The target was a bacterial sulfurtransferase TusA family protein.

Target sequence: MSGSIKPNFFLDISSDFCPMTFVKTKLQLQKMASGEILEVKLSEGEPLESVPENVELDGHKIISIKPNGNDSRVLIKKA

Starting nanobody, numbered sequentially rather than by an antibody scheme: QVQLQESGGGLVQPGGSLRLSCAASGLTSKYQLLGWFRQAPGKEREFVAMIIRVISRTDYADSVKGRFTISRDNGKNTVYLQMDSLKPEDTAVYYCAAAKAFDEYYRPVENYDSWGQGTQVTVSS

Predicted starting complex, target first:
Amino acid sequence: MSGSIKPNFFLDISSDFCPMTFVKTKLQLQKMASGEILEVKLSEGEPLESVPENVELDGHKIISIKPNGNDSRVLIKKA
Amino acid sequence: QVQLQESGGGLVQPGGSLRLSCAASGLTSKYQLLGWFRQAPGKEREFVAMIIRVISRTDYADSVKGRFTISRDNGKNTVYLQMDSLKPEDTAVYYCAAAKAFDEYYRPVENYDSWGQGTQVTVSS
């Protein structure tokens, strides 16, 4: 497993709206151990503006944000 | 579609300060990585600083760490580079850049897909 970023969990919130986008992300992160990686699929617009910021405010680290069609993939490292 | 316009360059003495601005238009929510690069005559364009738009995380080239500060203006699509304790080796054209993707490899120029025209900074000695 050394040398690669492979997510431990995946969450698709691309069909969700505020506040459920962050609520679902936070709940998933709460189940995870420190250092585990969550990949989140989320829609462009408000979710991409707010979810990464709120995740970092909760103390987790955004590793990457990459566009994927009409959605984006966000990698989050649990603190 | 994204348009970037730098301003604030000029001539300054060693030890002086300048503040560069980058006005961005057409910046969609997909543009998360904003940065400053510089290019001295006869050299390749090099990374100076970056900020991740929505989480305000920053990083700097070692050569400018502690002297330069990147920031954003709330309510405006403007990125700033405050340059203090300027040295003759800081002389270059400074470019603002933006990218849709952000990952750990944010220093190479090829990761940025939108560029400004550049503003000249000259530190005389």

All structures and binding outcomes described here were computed, not measured.

## Variant 1: position 30

Once K to R at position 30 was introduced, the binder was predicted to be neither tighter nor weaker. In CDR1, K30 had packed against the target's E44, formed a salt bridge with it and hydrogen-bonded to the backbone of G69. Arginine, also long and positive, kept all of this and reached the backbone of the target's D71 too. The extra bond brought no evident gain, and the starting design remained the current lead.

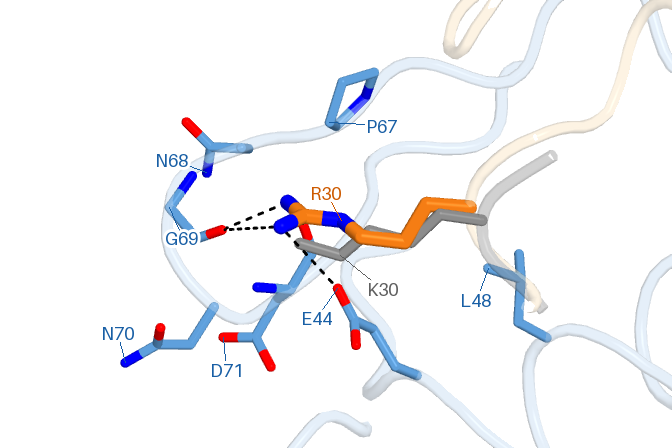
K to R at position 30 near the target's E44, G69 and D71, with the old side chain gray, the new one orange and target residues blue. The close-ups each come from a single predicted structure, whose polar contacts are dashed; only those that persist from model to model count as bonds in the text.

## Variant 2: position 104

E to Q at position 104 had no predicted effect on binding. This CDR3 glutamate only grazed the target's I5 and I63, and glutamine grazed just I63. With no salt bridge at stake, removing the charge probably cost little. The mutation was not kept.

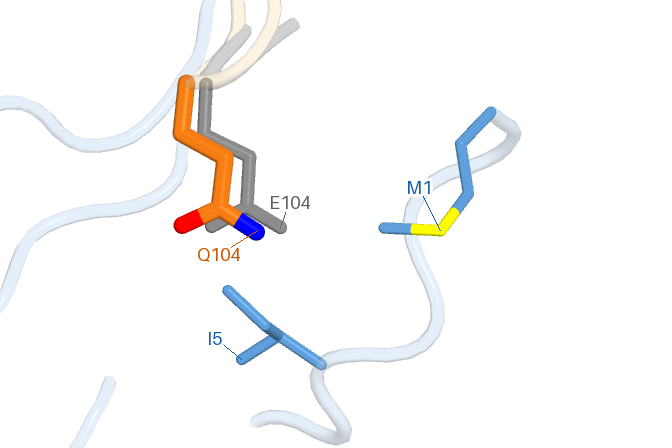
E to Q at position 104, with the target's M1 and I5.

## Variant 3: position 101

Carrying A to S at position 101, the binder was unchanged from the current lead in predicted binding. Both small side chains rested against the target's K66 from CDR3. Serine's hydroxyl found no hydrogen-bond partner on the target, which may be why it added nothing. Alanine stayed.

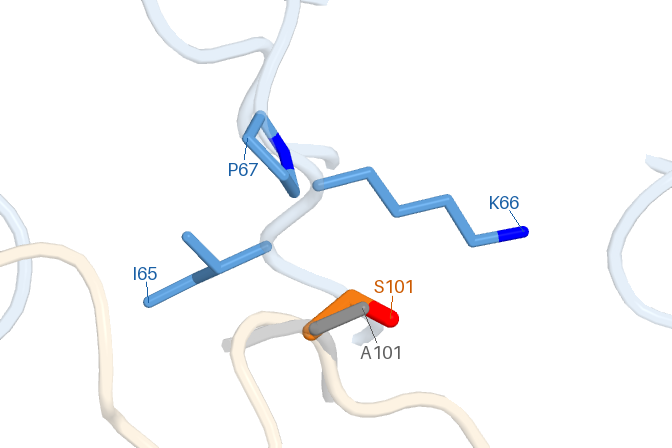
A to S at position 101, beside the target's I65, K66 and P67.

## Variant 4: position 55

The mutant with I to R at position 55 was expected to bind less avidly than the current lead. From CDR2, I55 had nestled against the target's P52, E56 and I62. Arginine retained only the packing with E56 and formed no salt bridge to it. Other binder residues suffered as well: K30 lost its bond to the target's G69, V54 its contact with E49, and F102 its contact with I62.

A nearby acid is not enough to make a site suit arginine. This patch seemed to need a compact hydrophobic group, so isoleucine was retained.

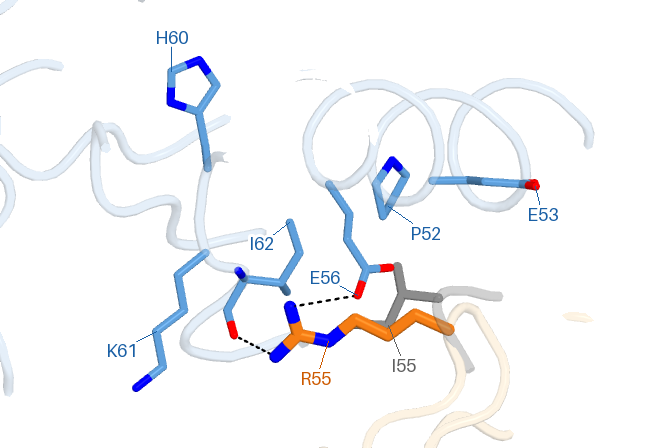
I to R at position 55, among the target's P52, E53, E56 and I62.

## Variant 5: position 102

The variant with F to S at position 102 was compared with the current lead, and its predicted binding was far worse. F102, in CDR3, had lain along the target strand from I62 to I65, making a backbone-to-backbone hydrogen bond with I65. With serine, the binder could not be placed reliably on the target, so no new contacts could be read. The loss of a large nonpolar ring had probably removed an anchor. The mutation was dropped.

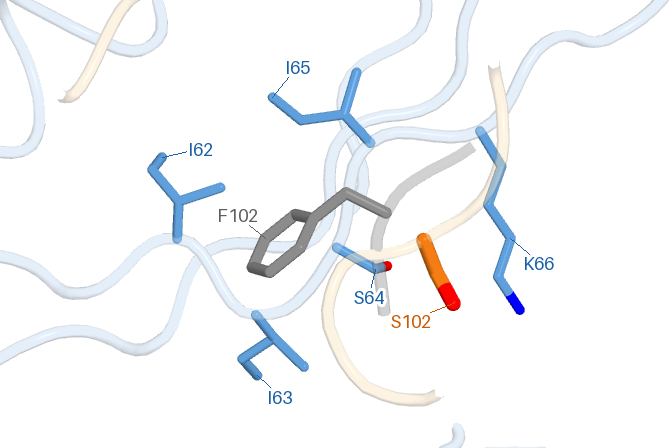
F to S at position 102, with the target's I62 through K66.

## Variant 6: position 102

With F to L at position 102, the binder became weaker in the prediction. Leucine preserved the backbone bond and the packing with the target's I65, but no longer covered I62, I63 or S64. The series of phenylalanine, leucine and serine suggested that hydrophobicity helped here, and that the breadth of the ring mattered too. Phenylalanine stayed.

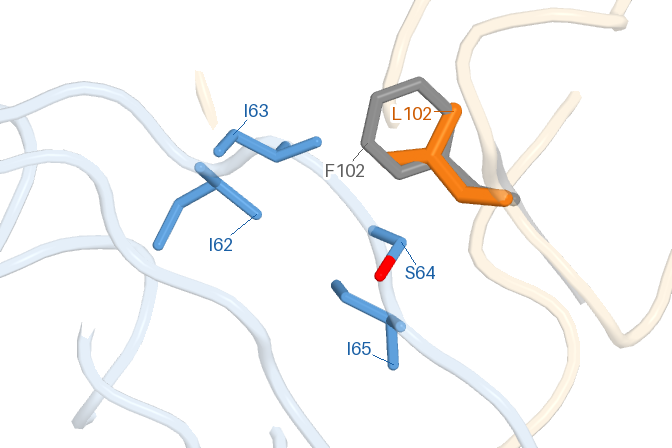
F to L at position 102, along the target's I62 through I65.

## Variant 7: position 30

K to W at position 30 was computed to be neutral for binding. Lysine's salt bridge to the target's E44 and its bond to G69 disappeared. Tryptophan instead hydrogen-bonded to E44 and spread over E44, P67, N70, D71 and S72. Either the new packing offset the lost charge pair, or this position contributed little with any of the residues tried. The current lead kept its lysine.

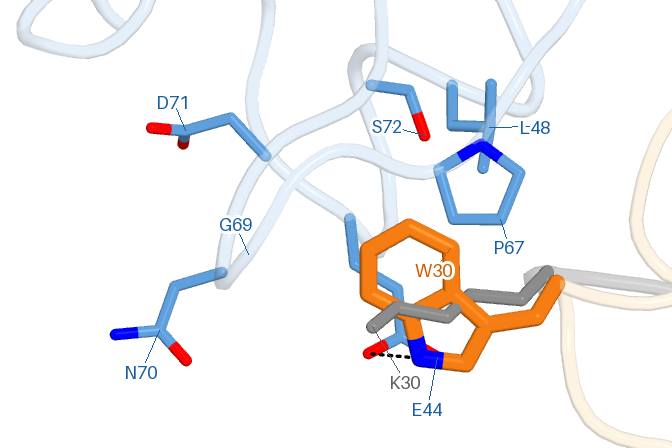
K to W at position 30, near the target's E44, P67, N70, D71 and S72.

## Variant 8: position 53

Bearing R to S at position 53, the binder matched the current lead in modelled binding. R53, in CDR2, had formed a salt bridge with the target's E49. Serine made no lasting contact, and the binder's neighboring V54 also came away from E49. Salt bridges exposed to water often yield little net energy, which could explain this tolerance. The mutation was not adopted.

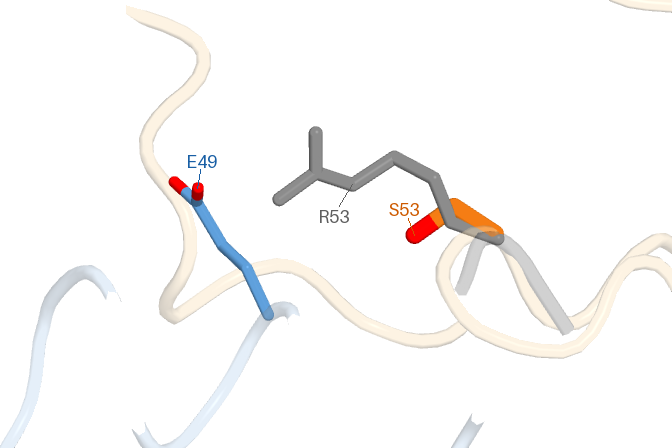
R to S at position 53, opposite the target's E49.

## Variant 9: position 57

The mutant with Y in place of R at position 57 was predicted to hold the target less tightly than the current lead. This CDR2 arginine had formed a salt bridge with the target's E56, hydrogen-bonded to the backbone of I62 and packed against K61, despite their shared positive charge. Tyrosine merely brushed E56. The binder's S56 gained hydrogen bonds to the target's E56, but these apparently could not replace arginine's interactions. R57 was kept.

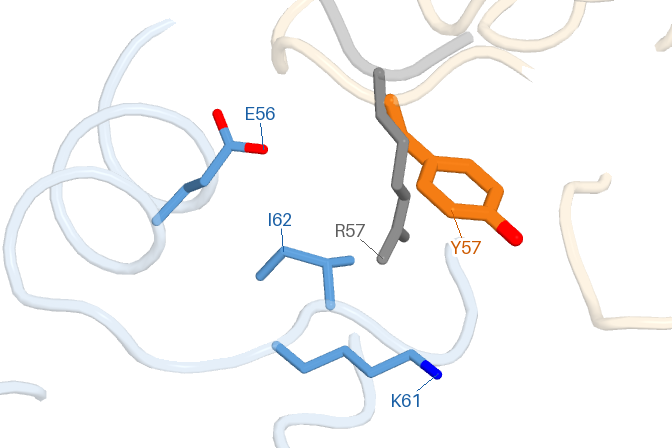
R to Y at position 57, with the target's E56, K61 and I62.

## Variant 10: position 54

When V to P at position 54 was set against the current lead, its predicted binding was judged equivalent. Valine had packed against the target's helical residues E49 and P52, and proline did the same. CDR2 seemed to accept the more constrained backbone without profiting from it. Valine stayed.

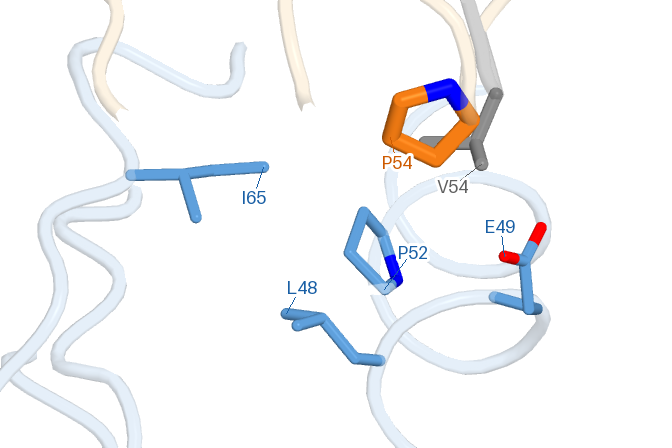
V to P at position 54, near the target's L48, E49, P52 and I65.

## Variant 11: position 54

After V to T at position 54, the modelled binder was no tighter and no weaker. Threonine resembles valine in shape but replaces a methyl with a hydroxyl. It kept the contact with the target's E49 and lost that with P52. Position 54 thus appeared tolerant of similarly sized residues, and the current lead was unchanged.

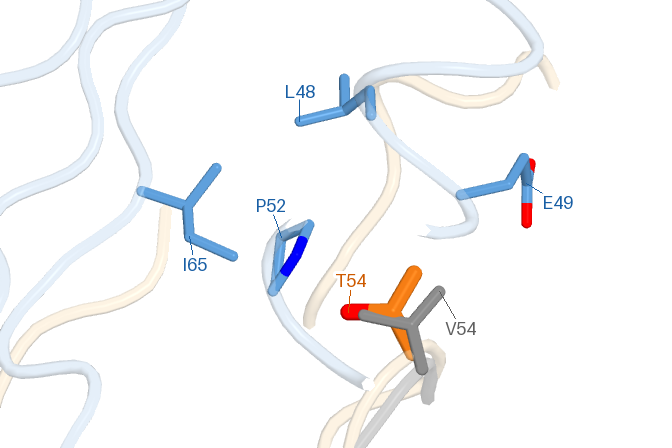
V to T at position 54, near the target's L48, E49, P52 and I65.

## Variant 12: position 111

N to H at position 111 was predicted to be favorable for binding. Neither residue at this CDR3 position touched the target consistently, and the only change in contacts was that the binder's F102 stopped packing against the target's I65. The contacts therefore did not explain the gain, though an effect on loop conformation was possible. This variant became the current lead.

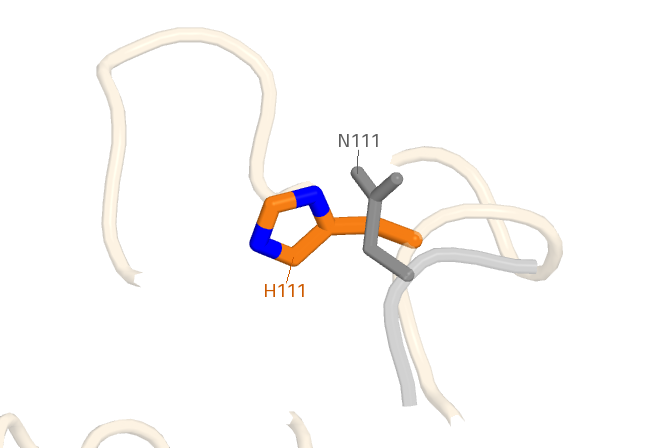
N to H at position 111, with no target residue close enough to be drawn.

## Variant 13: position 53

Carrying R to Q at position 53, the binder was level with the current lead in predicted binding. Like serine, glutamine gave up the salt bridge to the target's E49 and found no stable replacement. The binder's D103 also ceased packing against the target's K66. The result reinforced the inference that the bridge to E49 was dispensable, but the mutation was not carried forward.

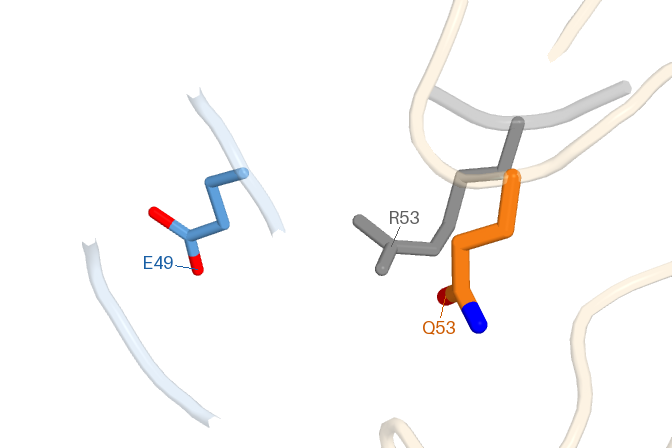
R to Q at position 53, opposite the target's E49.

## Variant 14: position 32

The mutant with Q to N at position 32 was expected to bind more avidly than the current lead. Both amides packed against the target's I65 from CDR1, while the binder's D103 lost its packing against the target's K66. Asparagine is shorter by a methylene and may have fitted more comfortably, although the contacts gave no clear reason. This variant, which also carried H111, became the current lead.

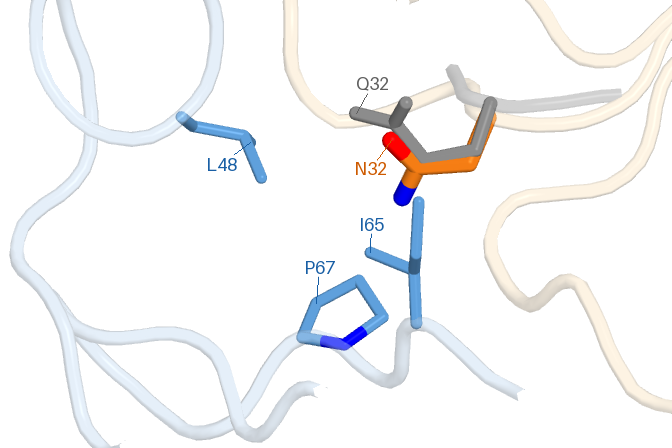
Q to N at position 32, near the target's L48, I65 and P67.

## Variant 15: position 57

Compared with the current lead, the variant with R to T at position 57 was judged far worse in predicted binding. Threonine made only glancing contact with the target's E56, and the salt bridge, the bond to the I62 backbone and the packing on K61 were all gone. Short and uncharged, it presumably could not span these partners. The binder's D103 regained its packing on the target's K66, to no evident benefit. The mutation was discarded.

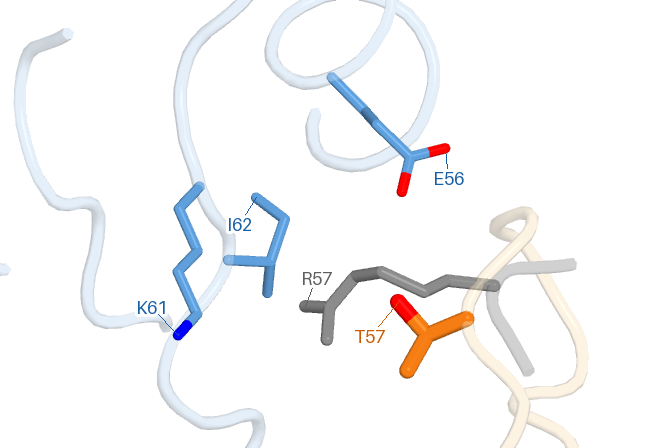
R to T at position 57, with the target's E56, K61 and I62.

## Variant 16: position 57

Once R to F at position 57 was introduced, the binder became much weaker in the prediction. The ring scarcely reached the target's E56 and reproduced none of arginine's interactions. As with tyrosine, the binder's S56 hydrogen-bonded to E56. D103 again packed against the target's K66, while I55 lost contact with the target's E53.

Neither bulk nor a hydroxyl had substituted for arginine, which suggested that the site relied on its combination of reach, charge and hydrogen-bond donors. R57 stayed.

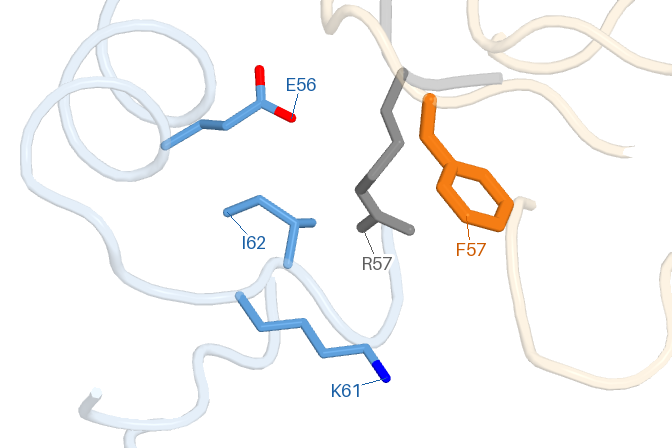
R to F at position 57, with the target's E56, K61 and I62.

## The resulting design

The best design overall was variant 14, combining N to H at position 111 with Q to N at position 32. It was predicted to bind far better than the starting nanobody, and its interface was modelled with confidence.

Final sequence: QVQLQESGGGLVQPGGSLRLSCAASGLTSKYNLLGWFRQAPGKEREFVAMIIRVISRTDYADSVKGRFTISRDNGKNTVYLQMDSLKPEDTAVYYCAAAKAFDEYYRPVEHYDSWGQGTQVTVSS

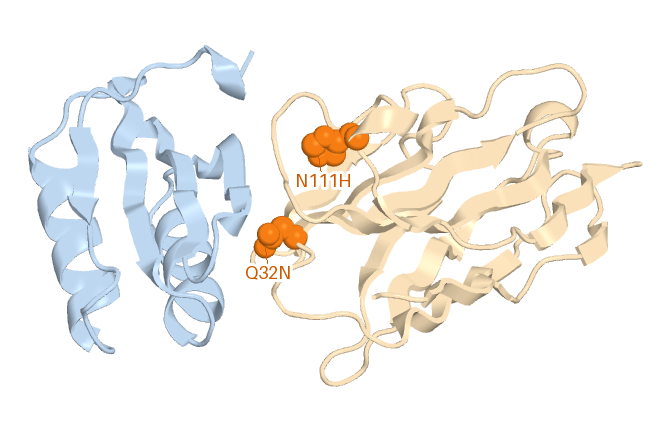
The whole final complex, with the target pale blue, the binder pale orange and the side chains that differ from the start as orange spheres.

## What the predictions favored

The interface appeared to rest on binder positions 55, 57 and 102, facing the target's helix around P52 and E56 and its strand from K61 to I65. The predictions favored hydrophobic isoleucine at 55, against P52 and I62, and arginine at 57, linking E56 to the I62 backbone. At 102 they favored the broad ring of phenylalanine, with its backbone paired to I65. Asparagine at 32 and histidine at 111 were also preferred, for reasons the contacts left open.

Binder positions 30, 53, 54, 101 and 104 tolerated the substitutions tried, even where a salt bridge to the target's E44 or E49 was lost. The predictions argued against arginine at 55, aromatic or short uncharged residues at 57, and smaller side chains at 102, especially a polar one.